The starting design is a nanobody modelled against a DUF3990 domain-containing protein from the FCB group of bacteria. Structures and outcomes here are computed rather than measured, with each change judged by its predicted interface.

Target: MLTLYHGSQMSVPQPKAKAGRKNLDFGPGFYLTKIRKQAEDWANVMAGRKGRNAEAVLNTYQFDMDRAIADNVRIMSFPTYDLEWLDYVVDCRRGKDYSNEYDIVEGGVANDNVIDTVEDYEKGIITAEQALGQLRYKKVNHQLCILNQVVIDKYLTYIESSVLESEEDKL

Starting nanobody: EVQLVESGGGLVQPGGSLTLSCAASGFTVSSFLMAWYRQAPGKKRELVAFINSEGNIHYMDSVKGRFTISRDNAKNSVYLQMNSLRAEDTAVYYCAAFDASPFSLSWGQGTLVTVSS

This is the structural model for those sequences.
């Protein structure tokens, strides 16, 4: 079993693959991280964007990786910011839905550290070589995206949610 | 850096046997789920077998009783013994390692197995 986290503004005991935002890094899906602090930071960012009364909520799940692998769940993994990752992310930002090809996509997010490079490549401002040169030394922050609801229903188990303290409340 | 190098592929007659090897570096094979996948021409890559960090083994139904996955921790290697080979076993075979922390998947380059008269 693998412990995974999802940062949001509400408890998510029944996550849905197709209820998320469009034009995300790996397309529509339910986004999770192994790194608790990464999910907490995202929850706090979302709460800050919606005002002081918005809650930051950490959702915790268990994922049965061995069973998913045994059942041939289709996994795409991007260990680095390489050309394959870059083209995949650009395709998804342009609206491509890979859910017919993959069930899970794992890899780096186009966060504040790399988003300008991705956008410049997408717009044709820089070449693939120039984009990869800018990404070569960036630390990859891995995220797991579940594209298909059957995988959520079979292998992802809700454990708990907790409301995070506001940074302003801590001061 | 995680590296996986497959070897042992080749041409073999139906009913024959072949042993695939996967040499790993940059991690300890006993700490990860180690898997063999295969991809036939025009088909999607599919799981053949795995051995997890606890030593639990899984096989796809069509290879049960014919294939054996094993692990040699001293050589940091994983093996696939393939017996009673059939034409449908023709594929490129890939070694894979699943790291549970962080969740990630690493592949070898593949080794071709051709089962033909």

Numbering is sequential along each chain, not by an antibody scheme. The binder's L33, L47, F50 and H58 gather around a target helix carrying D66, I69 and A70, and its N52 hydrogen-bonds to that D66. In CDR3, F98 and F103 cover target M65 and I75, while L105 makes a backbone hydrogen bond to S77 on a target strand. Each trial is compared with the best design so far, the incumbent.

Trial 1 makes the replacements F98Y and F103W and comes out far behind in the prediction. Both phenylalanines rest on a largely hydrophobic patch. An added hydroxyl or a larger ring may fit it poorly, but the variant cannot be placed reliably enough to tell.

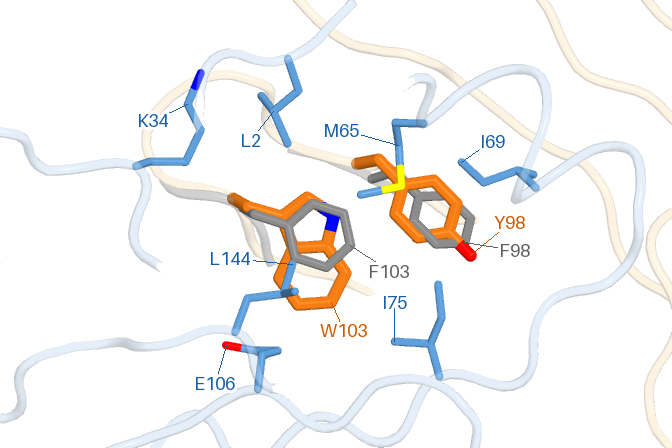
F98Y and F103W near target M65, I69 and I75, with old side chains gray, new ones orange and target residues blue. In every panel, a dashed line is a polar contact in that particular model; the discussion ignores those that don't recur across predictions.

Trial 2, A100V with F103R, also falls far behind. Binder A100 only grazes target L2 and K34, whereas F103 lies against M65, I75, E106 and L144 of the target. Losing that ring plausibly costs packing, though no dependable pose emerges and valine may share the blame.

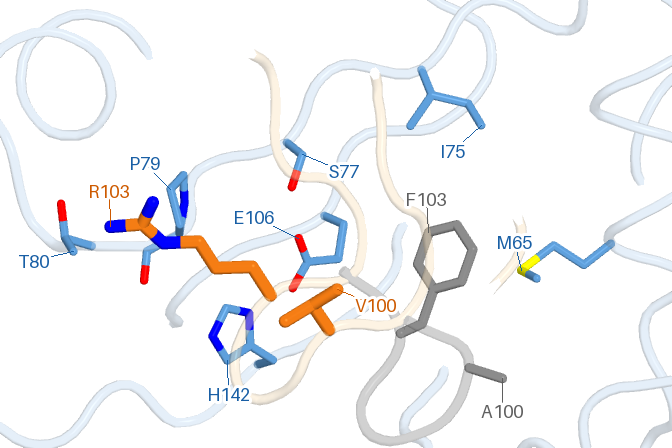
A100V and F103R, overlaid on the earlier pose, near target M65, I75 and E106.

Trial 3 combines F50R, F103M and S104R, and the prediction puts it far behind. Binder S104 has little contact to lose, but aromatic rings disappear from two packing sites, one against the target helix. With the variant's placement uncertain, the three effects cannot be separated.

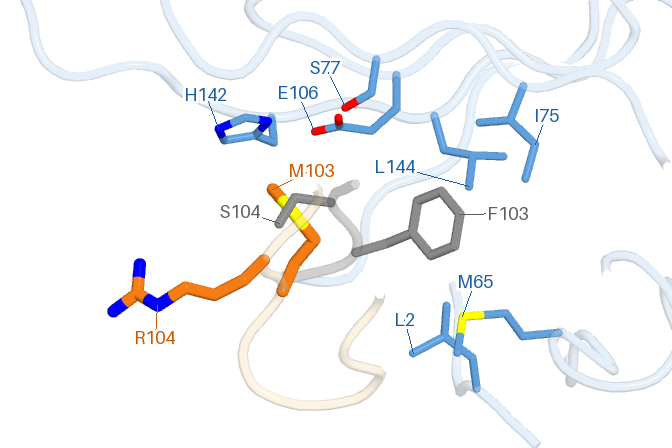
F103M and S104R, overlaid on the earlier pose, near target M65, E106 and H142.

In trial 4, F50H and H58E trail the incumbent by a wide margin. Binder F50 covers target D66, I69 and A70, and H58 hydrogen-bonds to the backbone of that alanine. No convincing pose remains; a more polar ring may pack less well, and glutamate cannot donate a hydrogen bond as histidine can.

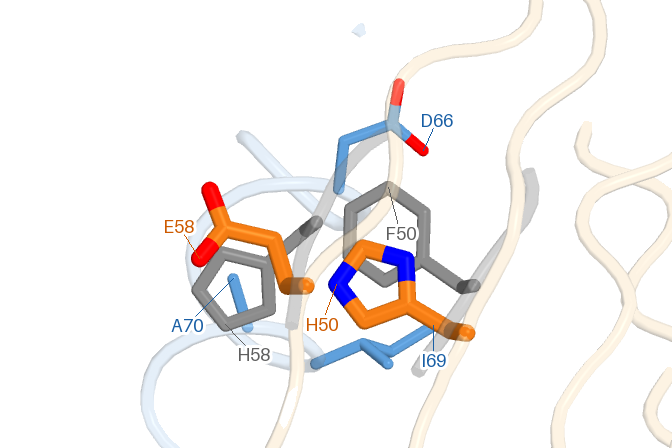
F50H and H58E beside target D66, I69 and A70.

Trial 5 pairs T28A with S104R and comes out ahead, so both are carried forward. Binder position 28, in CDR1, has no lasting contact either way. At 104, serine merely brushes target S77 and E106, while arginine reaches target P79 and hydrogen-bonds to H142. That longer reach is the likelier source of the gain.

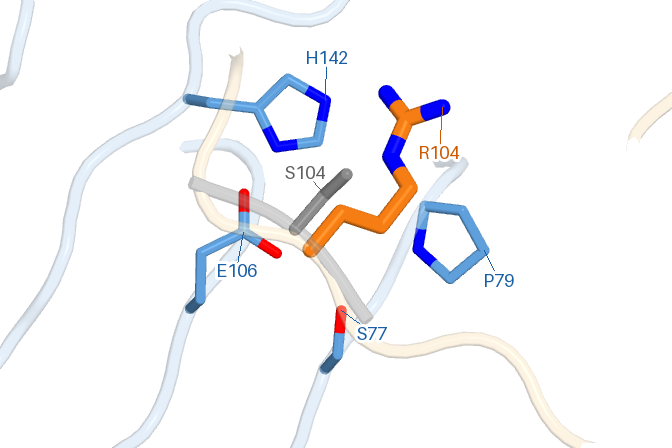
S104R among target S77, P79, E106 and H142.

With A100S and L105M, trial 6 lands far behind the new incumbent. The original residues make backbone hydrogen bonds to target K34 and S77, respectively. New side chains could in principle keep such bonds, so the contacts do not explain why the variant lacks a reliable pose.

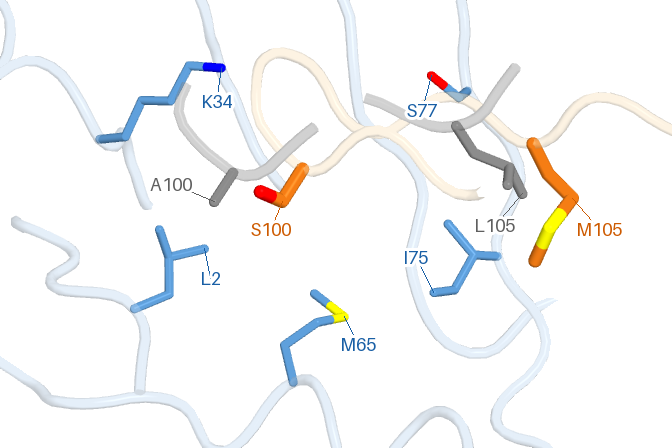
A100S and L105M near target K34, I75 and S77.

Trial 7 brings A28T, F32Y and P102V, moves ahead in the prediction and becomes the incumbent. Neither the restored T28 nor Y32 steadily touches the target. V102 lightly meets target E106, where proline had no steady contact. Nearby, binder F98 gains packing on target L2, and R104 forms a salt bridge with target E106. Removing proline may let CDR3 settle differently, though this trial does not isolate it.

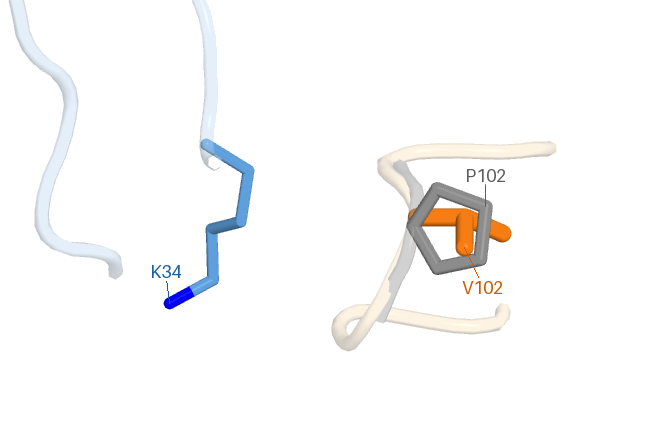
P102V with target K34.

Trial 8, carrying A100R, S101D and L105T, finishes far behind. Binder R100 trades alanine's contact with target L2 for packing on M65 and a salt bridge to D66. D101 makes a backbone hydrogen bond to target K34, and T105 keeps the one to target S77. However, F98 loses target L2, F103 loses target F63, R104 loses its salt bridge, and binder E54 ends up near the like-charged target D66. The new contacts apparently fail to repay the disruption.

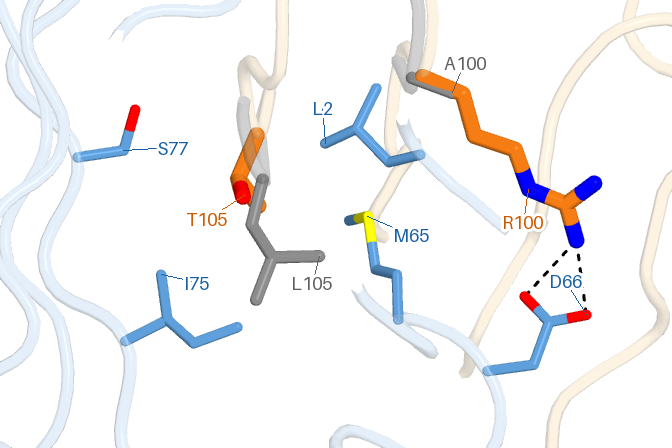
A100R and L105T near target L2, M65, D66 and S77.

L33V and F50Y leave trial 9 far behind as well. Both original residues lie against target D66 and I69. Valine shortens one side chain and tyrosine adds a hydroxyl to the other; either could spoil the fit to the helix, but the pose is too uncertain to say.

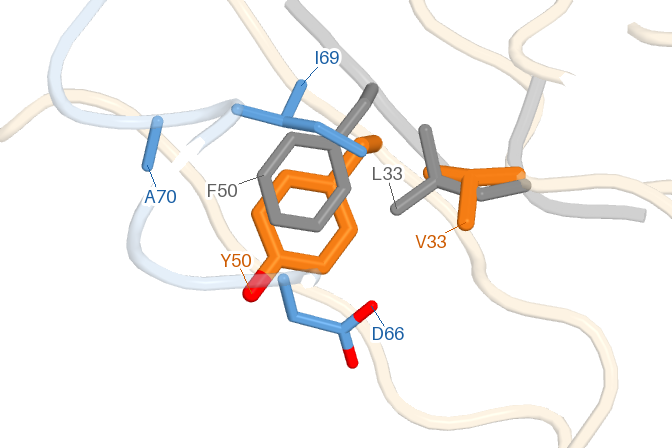
L33V and F50Y beside target D66, I69 and A70.

Trial 10 introduces F50R, F98K and R104Q and drops far behind, without a trustworthy pose. Charged side chains replace both rings on target I69, and neutral glutamine cannot keep the salt bridge to target E106. Any of these could be costly.

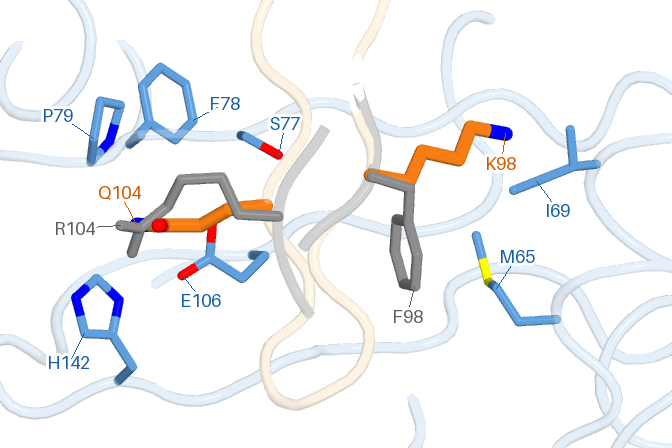
F98K and R104Q, overlaid on the earlier pose, near target M65, I69, P79 and E106.

For trial 11, L33I and R104K, the prediction is again far behind, and the placement is unresolved. Isoleucine changes the branching against target D66 and I69. Lysine keeps the charge but lacks the flat guanidinium group of arginine, a residue that engages target P79, E106 and H142 together. Shape seems to matter at one or both sites.

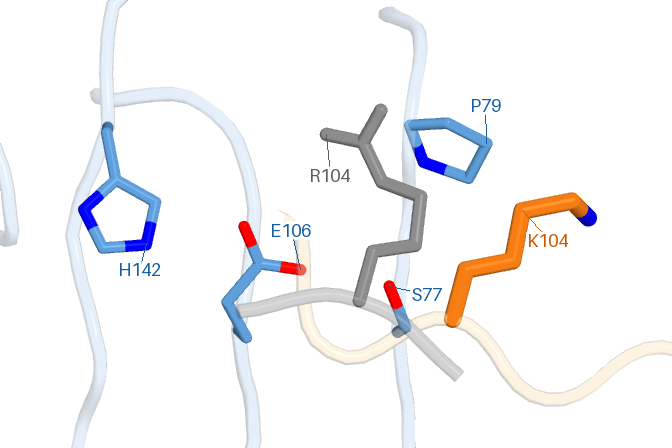
R104K among target S77, P79, E106 and H142.

Trial 12 makes A100S, R104S and L105M and comes out far behind. Binder S100 only skims target L2, while S104 and M105 hold no steady contact. Losing both the salt bridge to target E106 and the backbone bond to S77 suggests that this stretch of CDR3 has loosened.

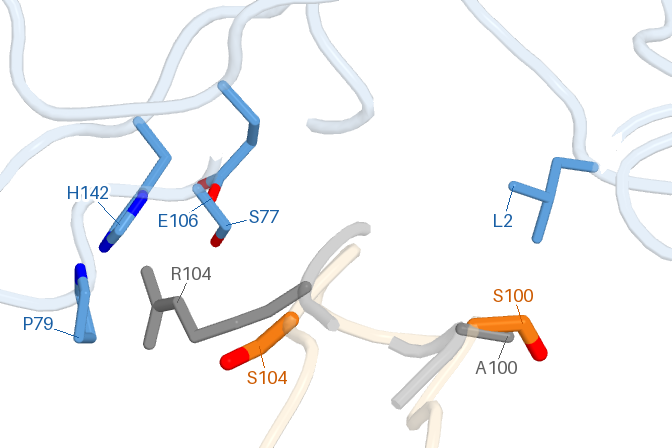
A100S and R104S near target L2, P79, E106 and H142.

In trial 13, L33Y with L105E leaves the incumbent far ahead. Tyrosine may crowd target D66 and I69, and glutamate brings a charge to the position that bonds to target S77. No reliable pose is available to check either explanation.

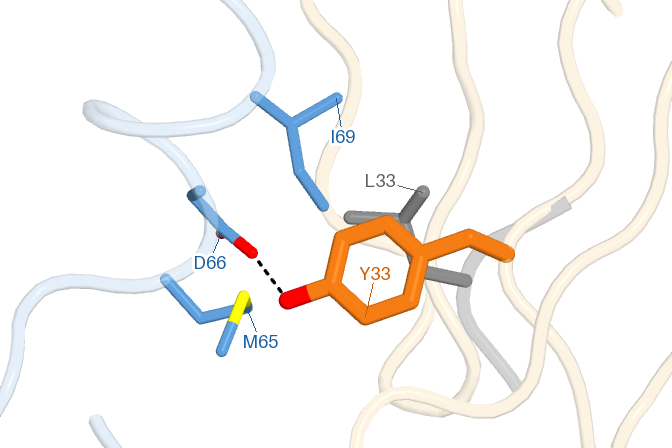
L33Y beside target M65, D66 and I69.

Trial 14, Y32F with V102L, pulls ahead in the prediction, and both replacements are kept. Binder position 32 still has no steady contact. Leucine at 102 grazes target H142 as well as E106, a small difference that does not clearly explain the gain.

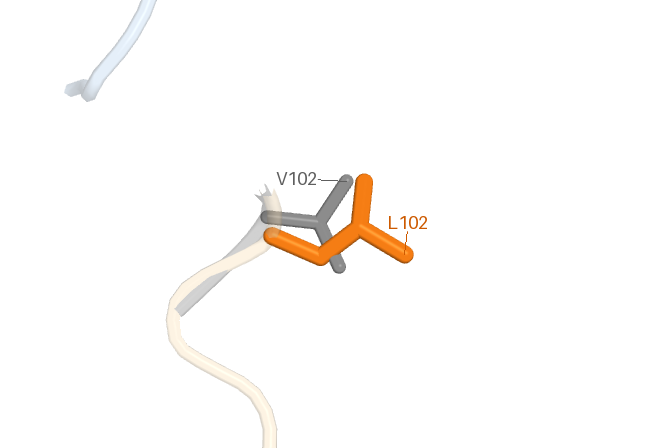
V102L, with no target residue close enough to draw.

Trial 15 combines A100D and F103R and comes out about level, so the incumbent stays. D100 exchanges packing on target L2 for a salt bridge to K34. R103 leaves the hydrophobic pocket of target L2, L4, F63, M65, I104 and L144, instead meeting target P79, E106 and the backbone of N141. The pose shifts: R103 takes over the E106 salt bridge from R104, and binder L102 now covers target M65. This rearrangement may explain why F103R is tolerated here but not in trial 2.

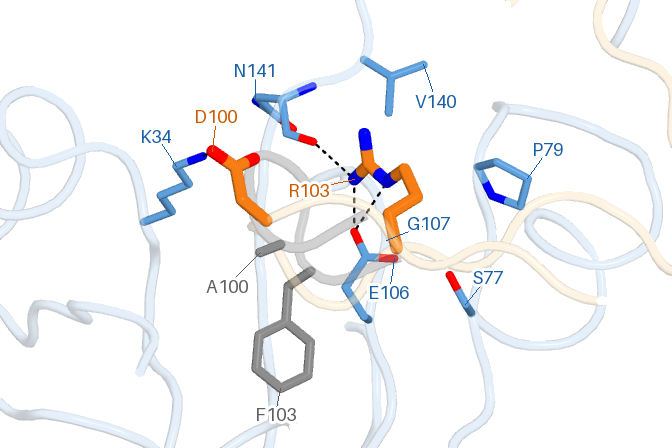
A100D and F103R near target K34, P79, E106 and N141.

The best design overall is that of trial 14, which comes out far ahead of the start and has a confidently predicted interface. With positions 28 and 32 back to their starting residues, it differs only by P102L and S104R.

Final nanobody: EVQLVESGGGLVQPGGSLTLSCAASGFTVSSFLMAWYRQAPGKKRELVAFINSEGNIHYMDSVKGRFTISRDNAKNSVYLQMNSLRAEDTAVYYCAAFDASLFRLSWGQGTLVTVSS

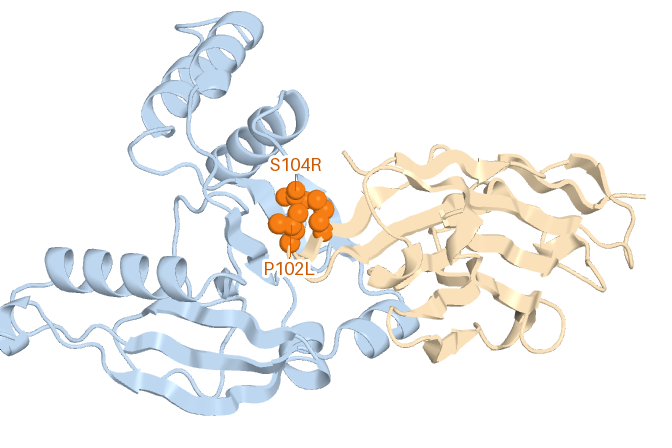
The final complex, with the target pale blue, the binder pale orange and the side chains from P102L and S104R as orange spheres.

Against this target, the predictions favor a hydrophobic centre with specific polar contacts around it. Binder L33, L47, F50 and F98 cover the target helix around I69, supported by N52 and H58, while F103 fills the neighbouring pocket. At the edge, they favor a small alanine at 100 against target L2, arginine at 104 reaching target P79 and E106, and leucine at 105 with its backbone bond to target S77. Leucine at 102 accompanies the best result despite little direct contact.

They disfavor the tested combinations that reshape L33, make F50 or F98 more polar, or replace R104 or L105, even conservatively, although none of these replacements was tried alone. F103 is best retained: the only variant that keeps pace without it shifts its pose and gains no predicted advantage.